# Designing a minibinder against a CopG family regulator

A tryptophan stands out at this site on a CopG family transcriptional regulator from Acidobacteriota, its broad ring set among small residues, a methionine and several arginines.

Target sequence: MRGSLILTPPSPRFPEVQVTLRTRNRWAVASAVRQALRRAGKDRREIDLFLAEAMATDDPQALQETCNRWVNLKPLTSN

Starting minibinder: NSEEEFEAAEERLSRAIEREIYSTIGSDNAEERLRRLIKEYVGDPEYAEDLIEVVKHYIRRIRERLRARQ

Modelled complex:
């Protein structure tokens, strides 16, 4: 295969934690992810690191990318 | 309820949070005022507590930024 070498995309830090976004609102997004991490039993240090990264940006796209690095993020579906 | 009503409610909450943050940034009771505000908008107590913690973290970072810029 000379056209593409498909590398495994980086896994989120906690791939077992799944979050479905309903909105791009930063408070709703950050609290949904925090809730999922807390329910998955992640300790407070881990959760605070997530919040530090999430609150460092005002860009909604960068926030979504941050969340993708931490959890298995599913966008809102039209289902 | 519709998706449009849900999105509108979240926008109102977001603006209310931001307004309250700026009005309380120098106050000792900022956490209590934000807790009351969020609980009036959010019926689910677990979600409300998670949102409260997010906002508290944001306030702490704003205060740290303000001090560092002095």
């Amino acid at each position: 295969m000379r056209g593409s070498l498909i590398l495994t995309p980086p896994s989120p830090r906690f791939p077992e934690v799944q979050v479905t976004l309903r909105t791009r609102n930063r408070w709703a997004v950050a609290s949904a992810v925090r809730q999922a991490l807390r329910r998955a039993g992640k300790d407070r240090r881990e959760i605070d690191l997530f919040l530090a990264e999430a609150m460092a940006t005002d860009d909604p796209q960068a926030l979504q990318e941050t969340c993708n690095r931490w959890v298995n993020l599913k966008p809102l579906t039209s289902n | 309820n519709s998706e449009e009503e849900f999105e509108a409610a979240e926008e109102r909450l977001s603006r209310a949070i931001e307004r309250e943050i700026y009005s309380t940034i120098g106050s000792d009771n900022a956490e209590e005022r934000l807790r009351r505000l969020i609980k009036e908008y959010v019926g689910d107590p677990e979600y409300a507590e998670d949102l409260i913690e997010v906002v508290k973290h944001y306030i702490r970072r704003i205060r740290e930024r303000l001090r560092a810029r002095q």

All structures and outcomes here come from computation, not from experiment. Swaps are always in the binder, and each mutant is made from and compared with the incumbent, the best design so far.

## 1. Positions 18 and 58

What follows from E to L at position 18 and Y to W at position 58?

Computed binding goes down sharply. E18 on binder helix 1 and Y58 on helix 3 both lie against target W27, and Y58 also meets target R26 and M55. The mutant cannot be placed reliably, so contacts offer no explanation.

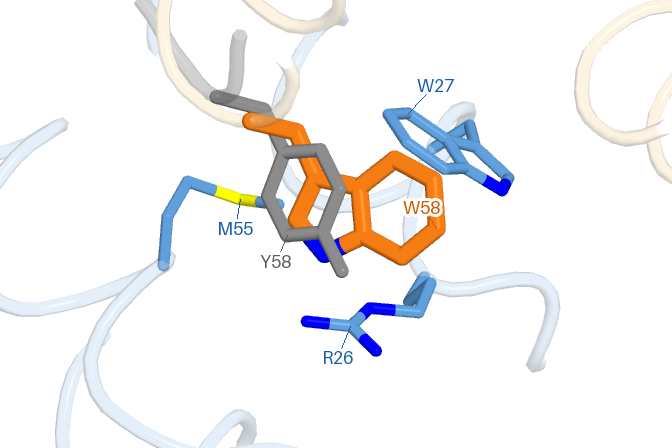
Y to W at position 58 (old side chain gray, new orange), with target R26, W27 and M55 in blue. Only one of the repeated predictions is pictured each time, with dashes for its possible hydrogen bonds; the discussion ignores those that don't recur across predictions.

## 2. Positions 17, 50 and 53

How do I to V at position 17, D to H at position 50 and E to I at position 53 fare?

They rank far worse. Originally, I17 touches target W27, E53 touches target R34, and D50 forms salt bridges with target R34 and R38. Removing two acids beside arginines is plausibly costly, but no dependable model of the mutant shows this.

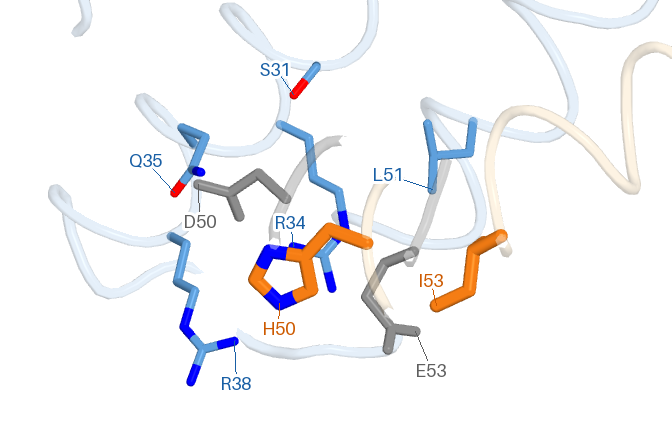
D to H at position 50 and E to I at position 53, near target R34 and R38.

## 3. Positions 10 and 47

What about E to F at position 10 with Y to F at position 47?

The modelled interface improves, and both swaps carry forward. Position 10, on helix 1, trades a hydrogen bond to target T23 for packing against target N25, W27 and A28. F47, on helix 3, keeps target S31 and adds A32. Binder E11 and E18 gain hydrogen bonds to target N25 and W27, respectively. Covering more nonpolar surface may help, though neither swap is isolated.

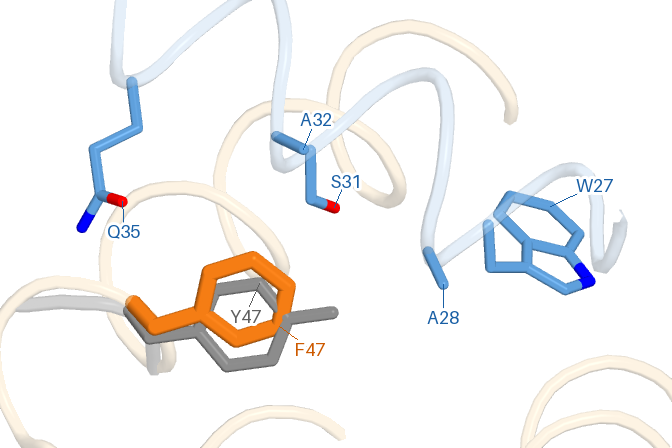
Y to F at position 47, near target S31 and A32.

## 4. Positions 47, 55 and 58

What comes of F to L at position 47, V to A at position 55 and Y to K at position 58?

Predicted affinity rises, making this the incumbent. L47 only grazes target S31, while A55 still meets target W27. K58 keeps the tyrosine's packing against target W27 and M55 and adds a salt bridge to target D58, despite the nearby positive charge of target R26. Lysine's greasy stem and charged tip may suit this spot, but the three swaps share the credit.

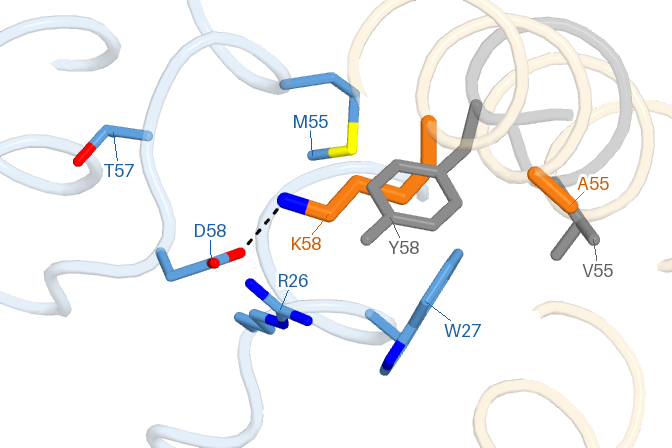
Y to K at position 58 and V to A at position 55, near target W27, M55 and D58.

## 5. Positions 6, 47 and 51

What do F to E at position 6, L to F at position 47 and L to F at position 51 do?

The mutant badly underperforms in silico. Position 6 lets go of target R22 and T23. F47 reaches target A32 and F51 keeps target W27 and S31, but binder F10 and A55 lose that tryptophan, possibly through crowding.

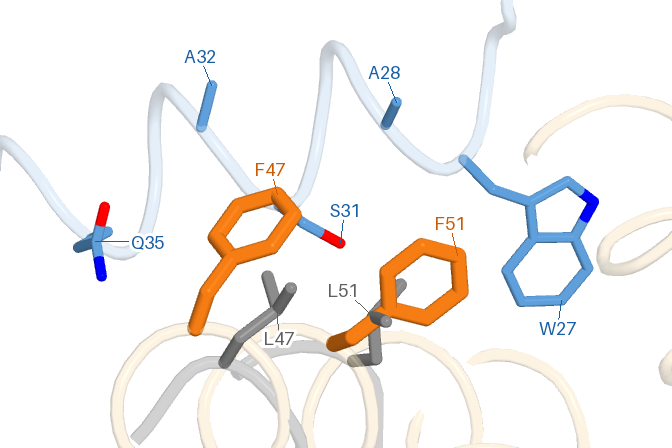
L to F at positions 51 and 47, near target W27, S31 and A32.

## 6. Positions 14 and 47

Where does S to G at position 14 with L to F at position 47 rank?

It ranks worse. Glycine gives up serine's hydrogen bond to target N25 and most of its contact with target W27. F47 settles against target S31, but binder F10 and A55 again leave the tryptophan.

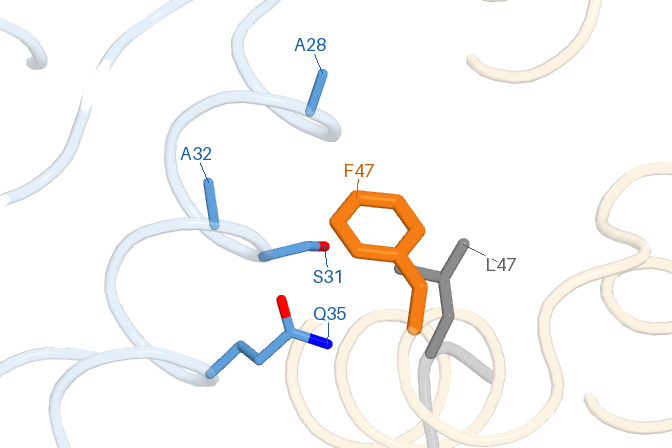
L to F at position 47, near target S31 and A32.

## 7. Positions 47 and 51

What happens with just L to F at positions 47 and 51?

Computed binding goes down. The rings make the same contacts as in mutant 5, and binder F10 and A55 lose target W27. The drop is milder with F6 retained, suggesting that this binder residue matters.

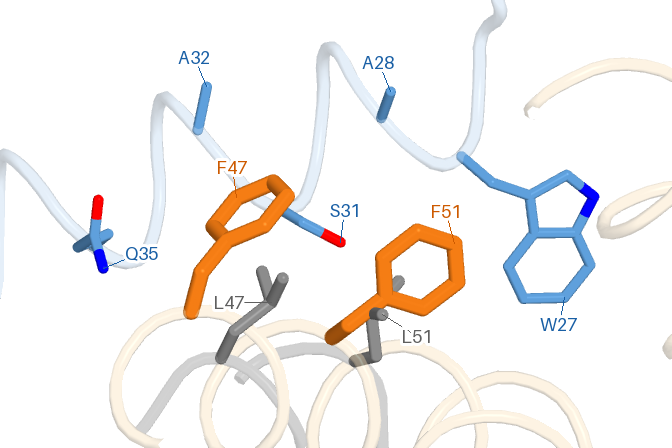
L to F at positions 51 and 47, beside target W27, S31 and A32.

## 8. Positions 14 and 30

How does S to G at position 14 fare alongside A to L at position 30?

This mutant outperforms the incumbent in silico and replaces it. Contacts do not explain why: G14 loses the hydrogen bond to target N25, and position 30, on binder helix 2, has no lasting target contact before or after. Leucine might stabilize the binder's own fold.

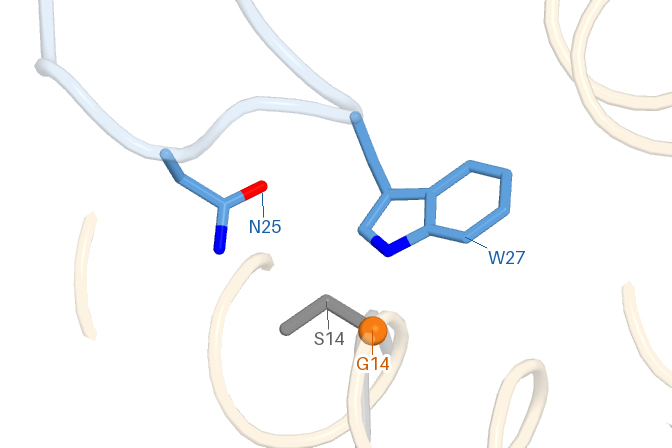
S to G at position 14, near target N25 and W27.

## 9. Positions 11 and 18

What results from E to Q at position 11 and E to D at position 18?

Predicted affinity falls. Q11 loses the hydrogen bond to target N25. D18 loses both the salt bridge to target R26 and the hydrogen bond to target W27, perhaps because a shorter acid reaches them less easily.

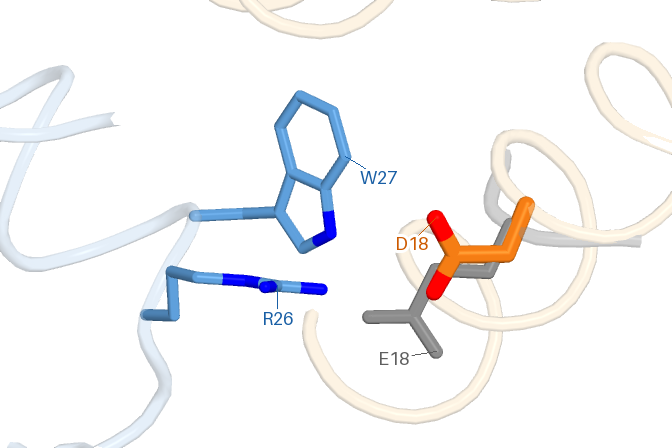
E to D at position 18, near target R26 and W27.

## 10. Positions 18, 41 and 51

What about E to D at position 18, Y to N at position 41 and L to F at position 51?

The modelled interface deteriorates greatly. Here D18 keeps glutamate's contacts, and position 41 makes no stable target contact either way. F51 adds target A28 while binder F10 loses target W27, hinting again at crowding, although an effect on the fold is possible.

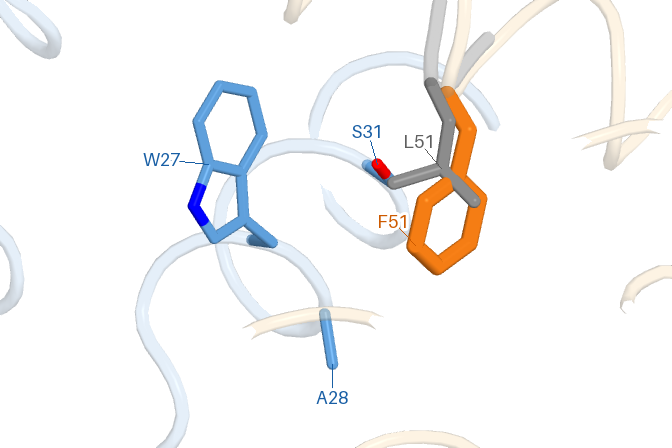
L to F at position 51, near target W27, A28 and S31.

## 11. Positions 11, 18 and 53

How does E to Q at positions 11 and 53 combine with E to D at position 18?

Computed binding goes down steeply. Q11 and D18 lose their bonds as in mutant 9. Q53 still touches target R34, but binder D50 stops packing there and binder E46 loses its salt bridge to target R38. The larger drop suggests that negative charge at position 53 is useful.

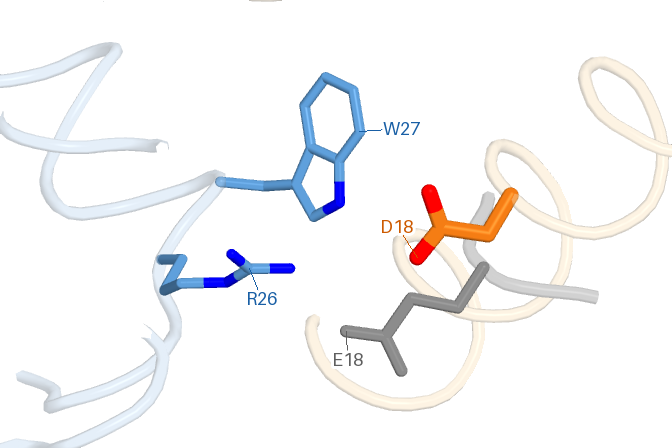
E to D at position 18, beside target R26 and W27.

## 12. Positions 6 and 58

What follows from F to D at position 6 and K to F at position 58?

The pair ranks worse. D6 loses target R22 and T23. F58 lies against target R26, W27 and M55, but cannot reproduce lysine's salt bridge to target D58 or its hydrogen bond to the backbone of target M55.

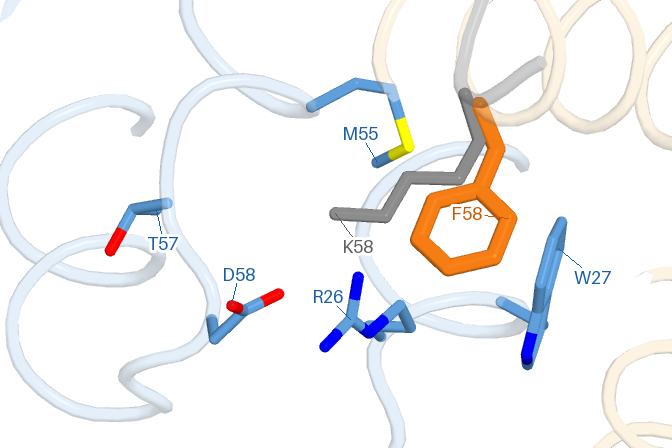
K to F at position 58, near target R26, W27, M55 and D58.

## 13. Positions 6 and 51

What do F to E at position 6 and L to F at position 51 produce?

Predicted affinity falls sharply. E6 merely brushes target R22, so an opposite charge seems a poor substitute for the ring's packing. F51 adds target A28, while binder F10 shifts from target N25 and W27 to T23.

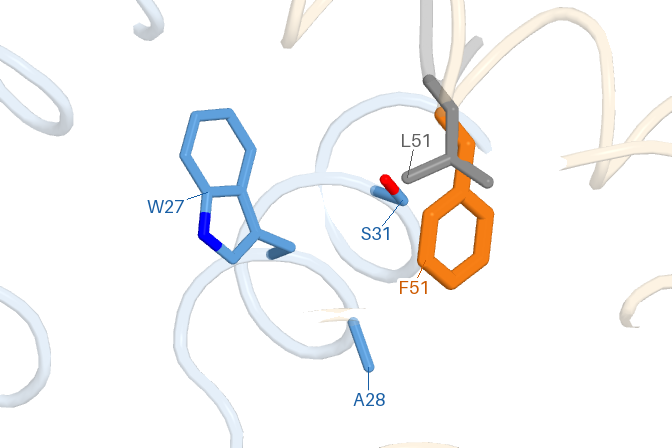
L to F at position 51, beside target W27, A28 and S31.

## 14. Positions 18 and 47

How do E to D at position 18 and L to F at position 47 perform?

They underperform in silico. D18 keeps its partners and F47 spreads over target S31, A32 and Q35. The cost may lie on helix 1, where F6 loses target T23 and F10 loses target N25 and W27.

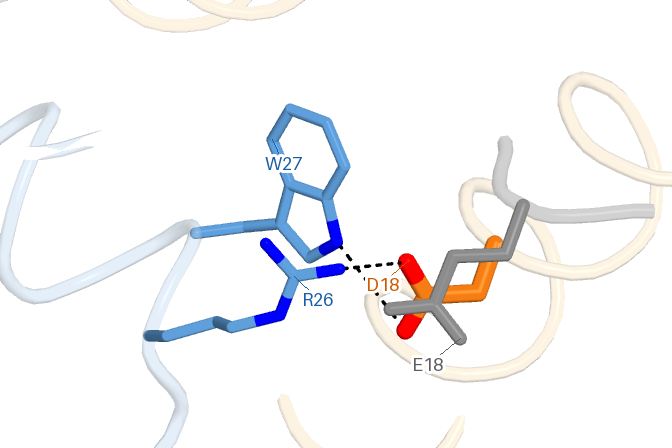
E to D at position 18, with target R26 and W27.

## 15. Positions 54 and 55

What comes of V to L at position 54 and A to V at position 55?

The modelled interface deteriorates. L54 adds target R34 and L51, and V55 presses against target W27, but the binder's own L51 loses that tryptophan. Extra bulk in the middle of helix 3 may displace useful packing.

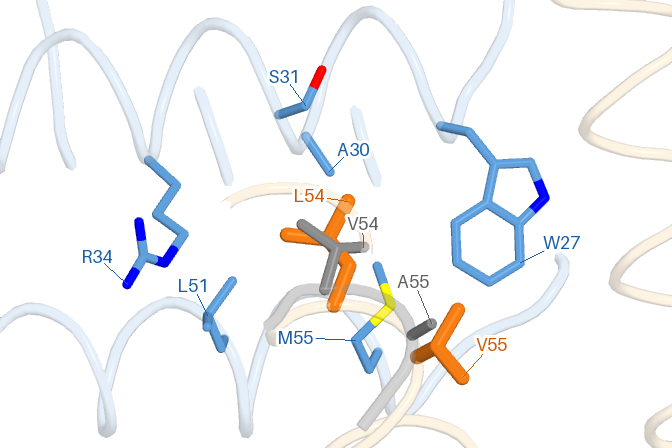
V to L at position 54 and A to V at position 55, near target W27, R34 and L51.

## 16. Positions 11 and 51

Where does E to Q at position 11 with L to F at position 51 rank?

It ranks far worse. Q11 forfeits the hydrogen bond to target N25, and F51 adds target A28. As in every mutant carrying F51, binder F10 comes off target W27.

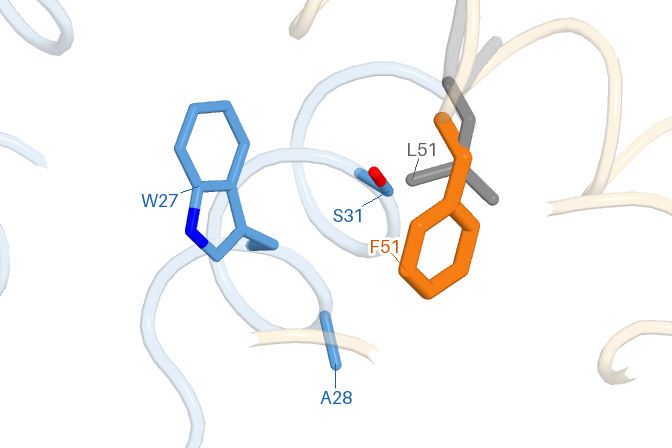
L to F at position 51, with target W27, A28 and S31.

## 17. Positions 3 and 22

What happens with E to W at position 3 and Y to V at position 22?

Computed binding goes down a long way. Near one end of helix 1, W3 replaces a salt bridge to target R22 with simple packing. At the other, V22 loses tyrosine's faint contact with target D58. Either swap could be responsible.

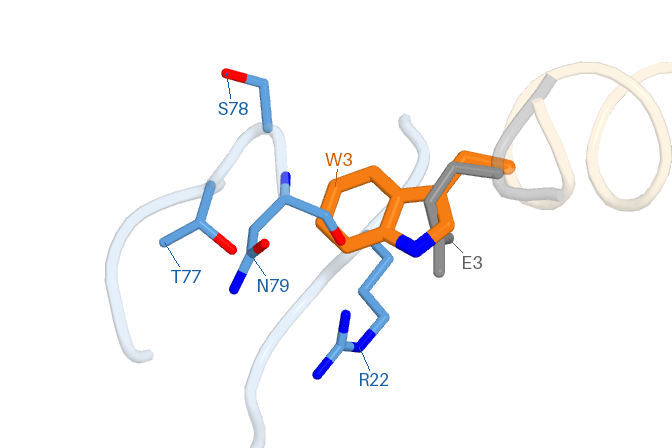
E to W at position 3, with target R22, T77, S78 and N79.

## The resulting design

Mutant 8 is the overall best and ranks far better than the start. It carries E to F at position 10, S to G at position 14, A to L at position 30, Y to L at position 47, V to A at position 55 and Y to K at position 58.

Final sequence: NSEEEFEAAFERLGRAIEREIYSTIGSDNLEERLRRLIKEYVGDPELAEDLIEVAKHKIRRIRERLRARQ

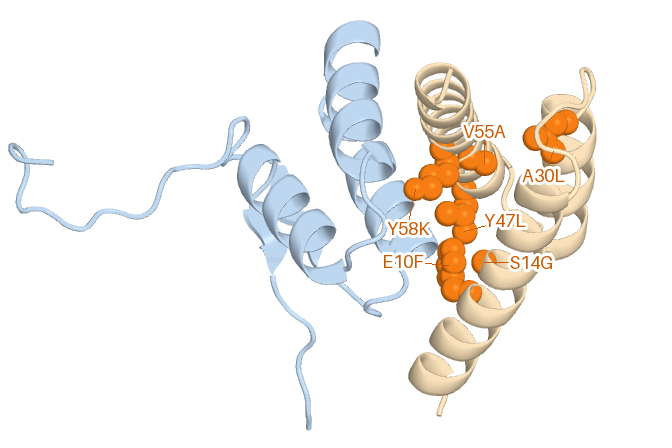
The final complex, with the target pale blue, the binder pale orange and side chains that differ from the start as orange spheres.

## What this target wants

The predictions favor surrounding target W27 with nonpolar binder side chains (F10, I17, L51 and V54), while binder F6 covers target R22 and T23. Long charged residues border this patch: binder E18 pairs with target R26, and binder K58 crosses target M55 to pair with target D58. Binder H57 and R61 also rest on that methionine.

Further out, the models favor acids on the binder: E3 for target R22, E11 for target N25, and E46, D50 and E53 for the target's R34, R38 and R39 cluster.

The predictions disfavor acids at position 6, a shorter acid at 18, removal of those outer charges, phenylalanine in place of leucine at 47 or 51, and added bulk at 54 and 55. Because swaps come in groups, these preferences are inferences. The recurring warning sign is a new contact gained while existing packing on target W27 is lost.